The target is a DUF433 domain-containing protein from Actinomycetota: MAIERITVDPGRMGGLPCLRDTRVTATAVLGQLAAGRSIDDVLADYPYLEREDITAAVGLAVPGNQAI

The starting design is a helical minibinder of 92 residues: PSPEMERIIRRLERLADRLESEELARDFREGLEEIRAIRDPLTALVKLADAVNAIRDIFEEGGEATEDVMREFYALRAEARELLEREREARQ

Here is the predicted structure of the unmutated complex.
Amino acid sequence: MAIERITVDPGRMGGLPCLRDTRVTATAVLGQLAAGRSIDDVLADYPYLEREDITAAVGLAVPGNQAI
Amino acid sequence: PSPEMERIIRRLERLADRLESEELARDFREGLEEIRAIRDPLTALVKLADAVNAIRDIFEEGGEATEDVMREFYALRAEARELLEREREARQ
């Protein structure tokens, strides 16, 4: 399951769920996709991510949440 | 770090000084010090690109993303990407 790529650390991005050891939050990825960007477009902007990281973020979230 | 990387890091530090959250700014600055300690240029540049994206996300999620902050972010992202691509090509 891709959920294992989600990490939570109070000292990183205010405790928001992030992808592996990066500072990319699941919310940031979901926001990019919700704005109409493709997975390939996101990976181009975040060259240190893998496709499975994007899949993990999608599996975690409720699309369209604007609180974060 | 190279002179080009150090200039980017200093600009990121100046952005961090603008954050309202002292905790987020401190955590971000600690990440920048870790980057300064990385000896492998490729590894350091990957972490630098991550840091540039992270500070944008902090400003946007905190509601602090003004036009001048976003303009600086886009400049930093372009510069960091150029350095990263240059380093990757040098390793071919």

The site consists mostly of target loops, in three stretches: P10 to L16, D21 to A28, and A44 to L49. These present nonpolar and aromatic side chains (M13, V24, Y46, P47, Y48) among charged ones (D21, R23, D45). The binder meets them mainly through helix 3, with further contacts from helices 2 and 4.

All structures and binding outcomes here are computed rather than measured. Each variant is built from, and compared with, the best design so far, called the parent sequence.

## Variant 1: K47R

Binder K47, on helix 3, forms a salt bridge with target D21. With K47R, predicted binding is essentially unchanged, and the starting design remains the parent sequence. The arginine lies against target Y48 instead, and the binder shifts: its D27 gains contacts with target R12, M13 and R23, while its D50 loses contacts with T22 and the R23 backbone. Gains and losses may cancel.

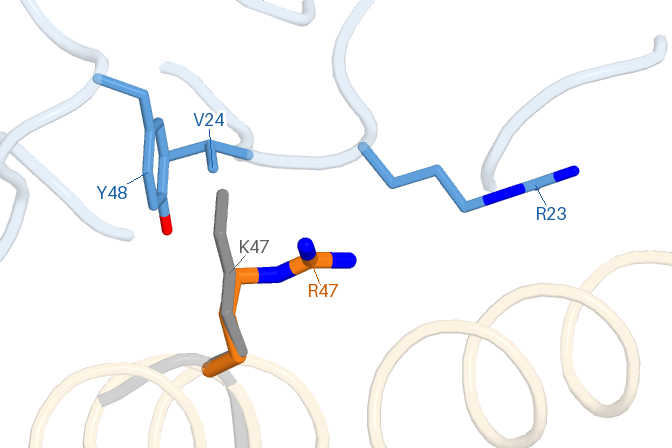
K47R near target R23, V24 and Y48, with the old binder laid onto the new pose (old side chain gray, new orange, target residues blue). Throughout, dashed lines are the polar contacts of just the one model drawn; some don't hold up in repeat predictions, and the text doesn't count them.

## Variant 2: D50E+N53H

Both changes lie on helix 3. Binder D50 touches target T22, R23 and Y48 and hydrogen-bonds to the R23 backbone; binder N53 rests on Y46 and hydrogen-bonds to Y48 and the D45 backbone. The variant is a poorer predicted binder. Its complex cannot be modelled reliably, and the two effects cannot be separated.

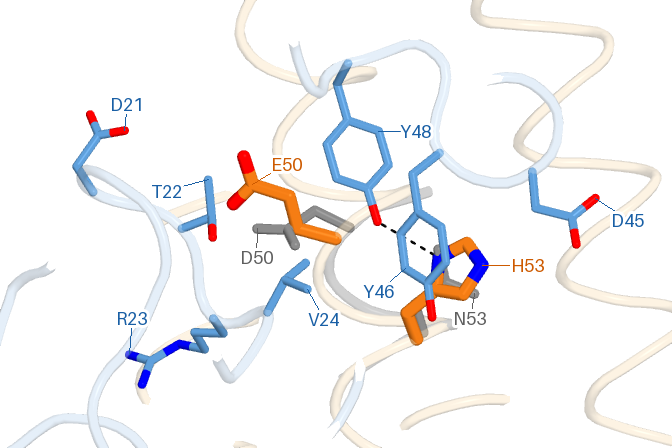
D50E+N53H with target D21 to V24, D45, Y46 and Y48.

## Variant 3: N53L

Leucine replaces binder N53, which hydrogen-bonds to target D45 and Y48. Predicted binding is reduced, and no dependable binding mode emerges. Leucine is similar in size but cannot make those bonds, suggesting that a polar group matters here.

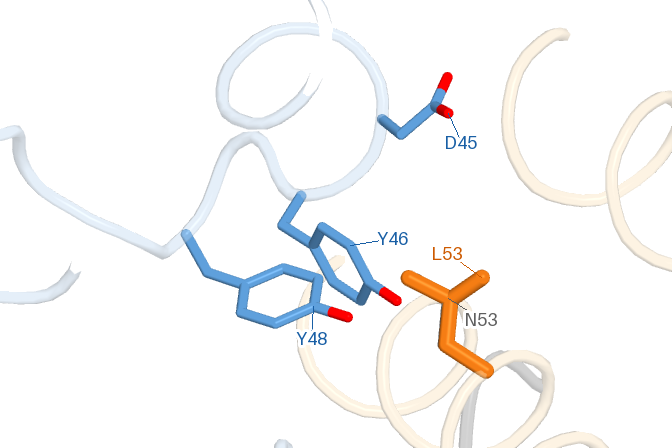
N53L laid onto the earlier pose, beside target D45, Y46 and Y48.

## Variant 4: V46K

Binder V46, on helix 3, sits against target Y48. V46K gives a far better predicted binder and becomes the parent sequence. The lysine covers target P47 as well as Y48, probably because its long aliphatic stem reaches further than valine. Contacts of binder D27 and D50 also rearrange, though a similar rearrangement brings no benefit in variant 1.

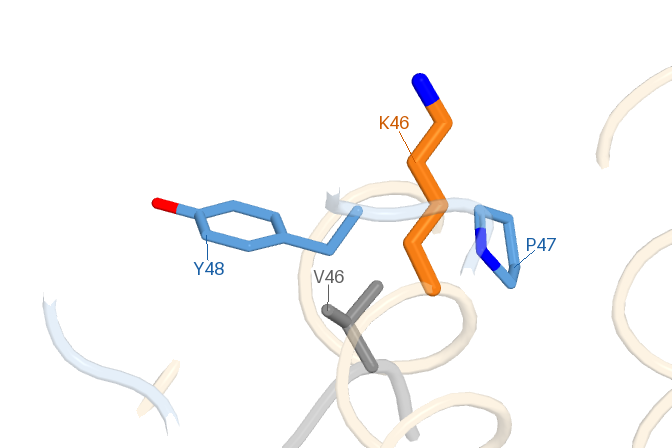
V46K with target P47 and Y48.

## Variant 5: E30Y

On helix 2, binder E30 only grazes target R23. A tyrosine here reduces predicted binding. The ring makes equally marginal contact, so the change may give up a loose attraction to the arginine without adding any packing.

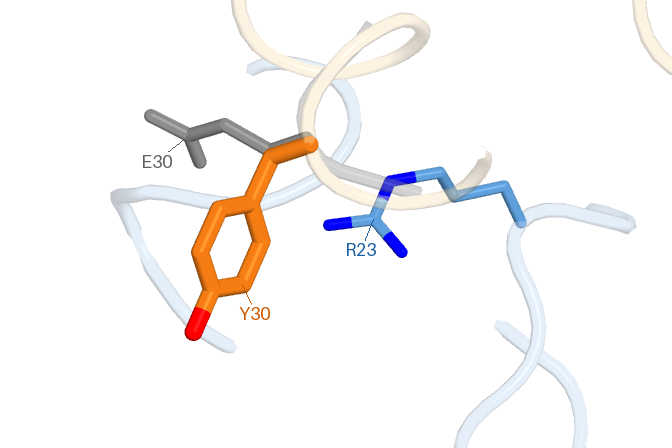
E30Y beside target R23.

## Variant 6: E30R+D57I

Binder E30, near target R23, changes together with helix 3 residue D57, which touches target A28 and hydrogen-bonds to Y46. Predicted binding is greatly reduced, and the binder cannot be placed with confidence. Repulsion from R23 and loss of the aspartate's hydrogen bond are both plausible causes, but neither is isolated.

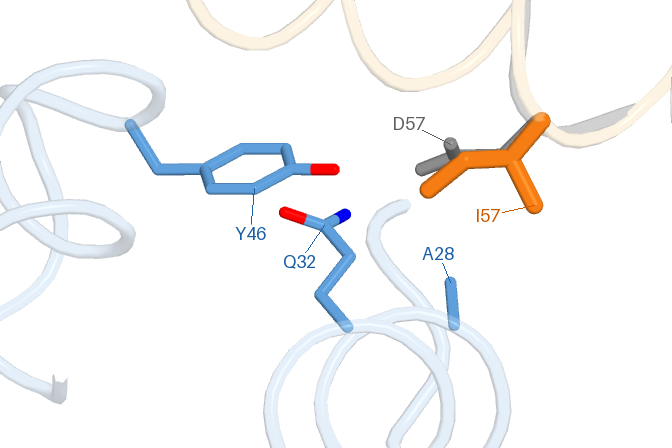
D57I laid onto the earlier pose, near target A28, Q32 and Y46.

## Variant 7: E23W

Binder E23, on helix 2, has no consistent contact with the target. Substituting tryptophan leaves predicted binding about the same, and the change is not kept. The ring does reach target M13 and G14, but this added packing apparently contributes little.

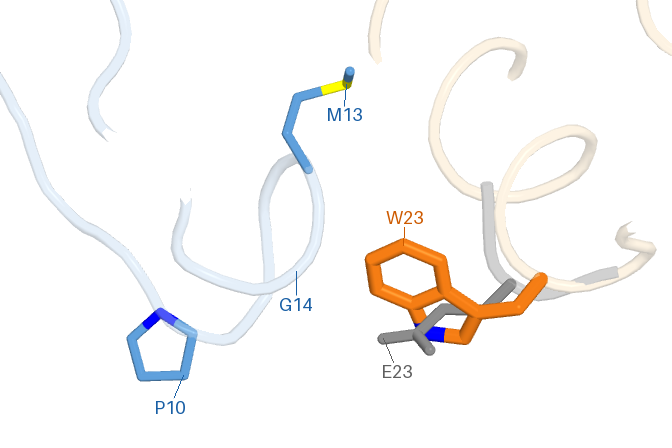
E23W with target P10, M13 and G14.

## Variant 8: R88Q

Binder R88, on helix 4, just brushes target P47. The glutamine variant is neither a better nor a poorer predicted binder. It loses even that faint contact, which therefore seems dispensable.

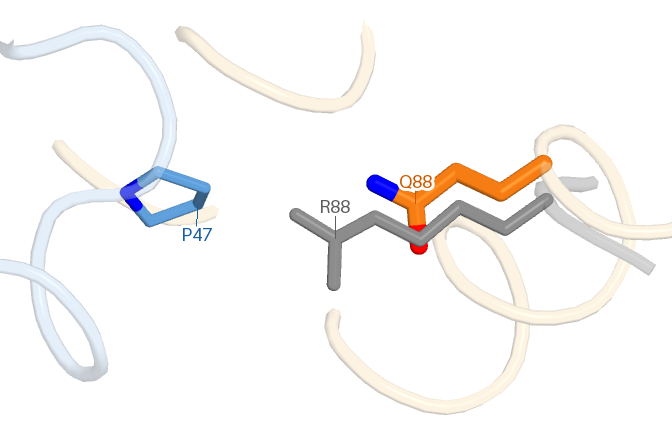
R88Q near target P47.

## Variant 9: A54I

In the parent sequence, A54 on helix 3 scarcely reaches target R23, V24 and Y46. Predicted binding is improved by A54I, which is carried forward. Isoleucine packs against R23 and V24, and its larger hydrophobic side chain probably fills space that alanine leaves open.

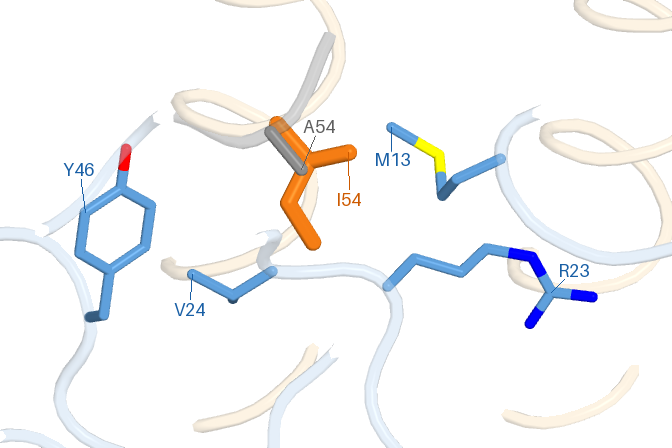
A54I among target M13, R23, V24 and Y46.

## Variant 10: K47R

K47R is now made in a parent sequence carrying V46K+A54I, where binder K47 rests on target Y48. This time the result is a poorer predicted binder. The arginine keeps the Y48 contact and adds a salt bridge to target D21, so the contacts do not explain the decline.

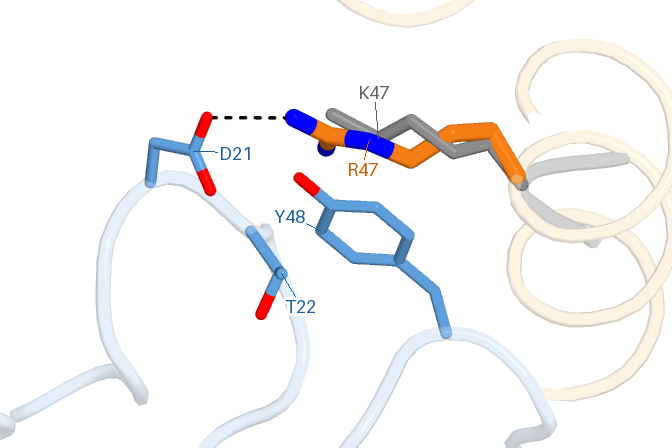
K47R with target D21, T22 and Y48.

## Variant 11: R81Y

Binder R81, on helix 4, forms a salt bridge with target D45. With tyrosine, predicted binding holds steady, and the parent sequence stands. Y81 hydrogen-bonds to the backbone of target A44 and D45 and leans on P47, while binder R56 takes up a salt bridge to D45. Together these probably compensate for the lost pairing.

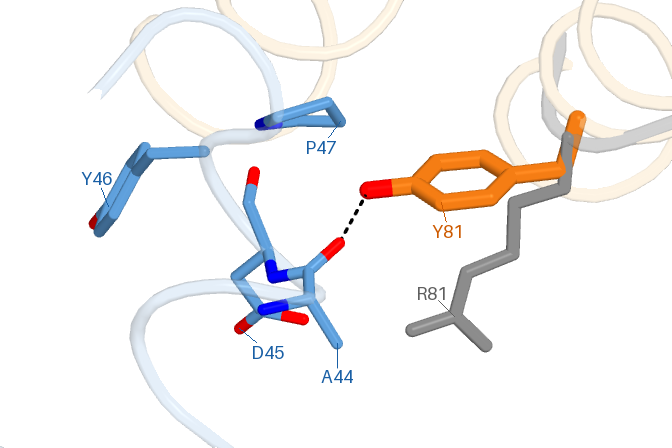
R81Y beside target A44, D45, Y46 and P47.

## Variant 12: M5E

Binder M5 lies on helix 1 and makes no lasting contact with the target. M5E has no appreciable effect on predicted binding. Glutamate makes no such contact either, as expected for a position outside the interface.

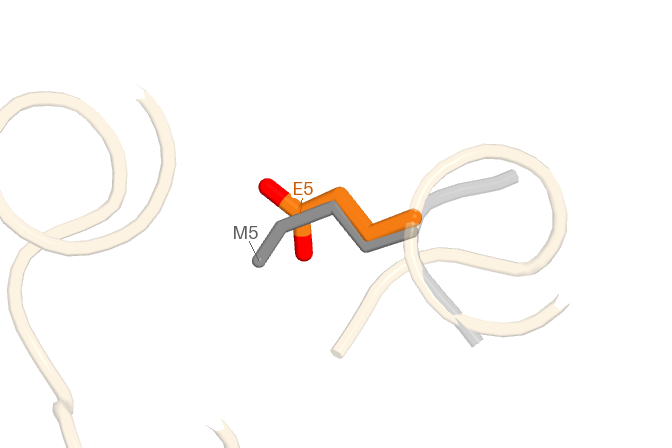
M5E, with no target residue close enough to be drawn.

## Variant 13: N53H+E61K

Binder N53 now touches target D45 and Y46 and hydrogen-bonds to the D45 backbone; E61, two turns further along helix 3, has no regular target partner. The double change yields a better predicted binder and becomes the parent sequence.

H53 preserves the asparagine's contacts, while K61 lies against target L16 and hydrogen-bonds to T25 and T27. Binder D57 moves its hydrogen bond from target Y46 to T25, and binder T43 eases away from Y48. The lysine's new contacts offer a plausible explanation, but neither change is tested alone. Histidine is tolerated here, which casts suspicion on D50E in variant 2, although the backgrounds differ.

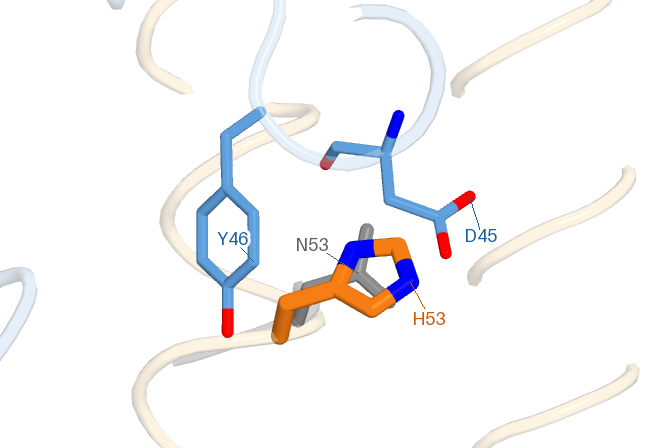
N53H with target D45 and Y46.

## Variant 14: K46E

K46E reverses the charge of the binder residue covering target P47 and Y48. Predicted binding is roughly unchanged, and lysine is retained. Glutamate covers the same two residues, supporting the inference that reach matters more than charge here. Elsewhere, binder T43 and K47 gain contacts with target Y48 and D21 respectively, while binder D57 and K61 lose their bonds to T25, and K61 leaves L16.

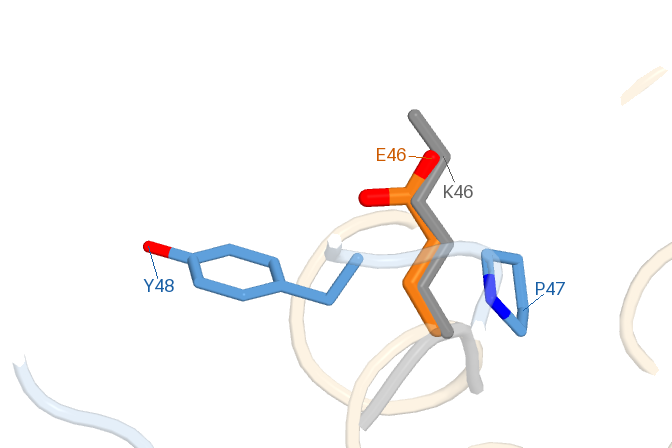
K46E beside target P47 and Y48.

## Variant 15: D50G

Binder D50 now sits against target Y46 and Y48 and hydrogen-bonds to the Y48 backbone. Removing its side chain reduces predicted binding. Glycine only skims target D45, Y46 and P47. Binder H53 trades its bond to the D45 backbone for one to the side chain, and binder D57 and K61 lose contacts with T25 and L16 respectively. Aspartate probably helps seat helix 3, which glycine may also make less stable.

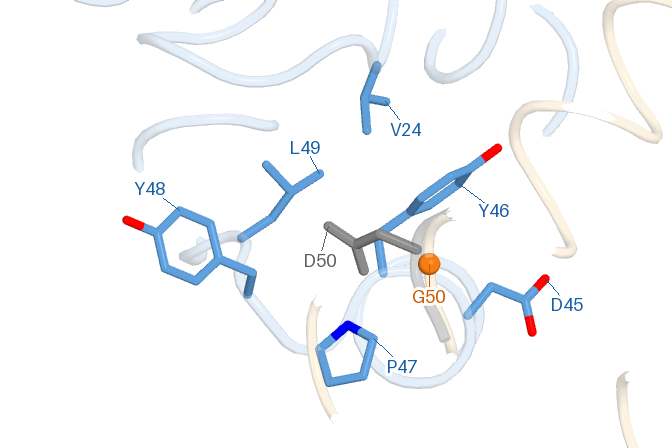
D50G with target V24 and D45 to L49.

## Variant 16: T43M

Binder T43, on helix 3, is only in glancing contact with target Y48. The methionine variant is a comparable predicted binder and is not adopted. It does settle against Y48, but binder residues 46, 47 and 50 already contact that tyrosine, perhaps leaving little to gain.

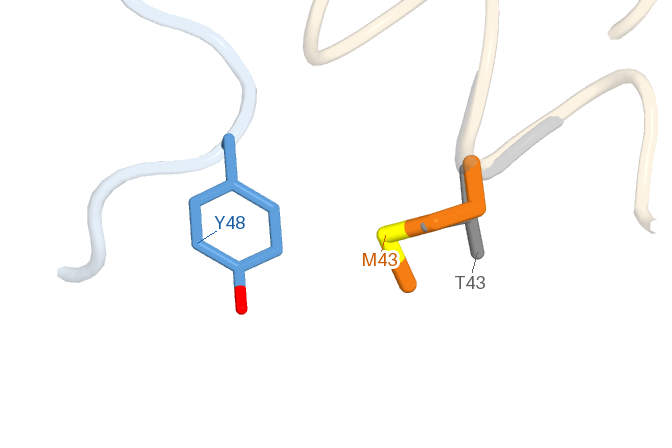
T43M near target Y48.

## The final design and its interface

The best design is variant 13, which carries V46K+N53H+A54I+E61K. It is a far better predicted binder than the starting design, and its interface is modelled with confidence.

Its sequence is: PSPEMERIIRRLERLADRLESEELARDFREGLEEIRAIRDPLTALKKLADAVHIIRDIFEKGGEATEDVMREFYALRAEARELLEREREARQ

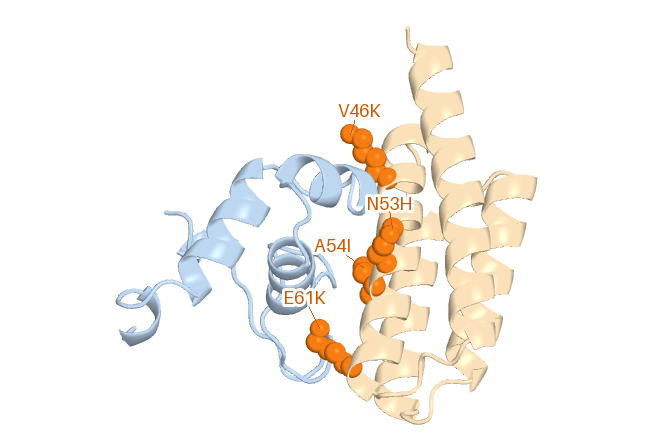
The final complex, with the target pale blue, the binder pale orange, and side chains that differ from the start as orange spheres.

The predictions favor a binder whose helix 3 spans the site with a mixture of packing and hydrogen bonds. Position 46 suits a long side chain, of either charge, across target P47 and Y48, and position 54 a hydrophobic one large enough to meet target M13, R23 and V24. Aspartate is preferred at 50, against target Y46 and Y48. Position 53 suits a hydrogen-bond donor, asparagine or histidine, facing the target D45 backbone. Binder D57 and K61 bond to target T25, with K61 also reaching T27, although neither is varied alone.

On the flanks of the modelled complex, charges are complementary: binder D27 and E34 pair with target R23, and binder R77 and R81 with target D45, though tyrosine serves about as well at 81.

The predictions disfavor glycine at binder position 50, leucine at 53, tyrosine at 30, arginine at 47 once V46K+A54I is present, and the pairs D50E+N53H and E30R+D57I. Extra bulk at peripheral positions 23 and 43 adds contacts without improving predicted binding.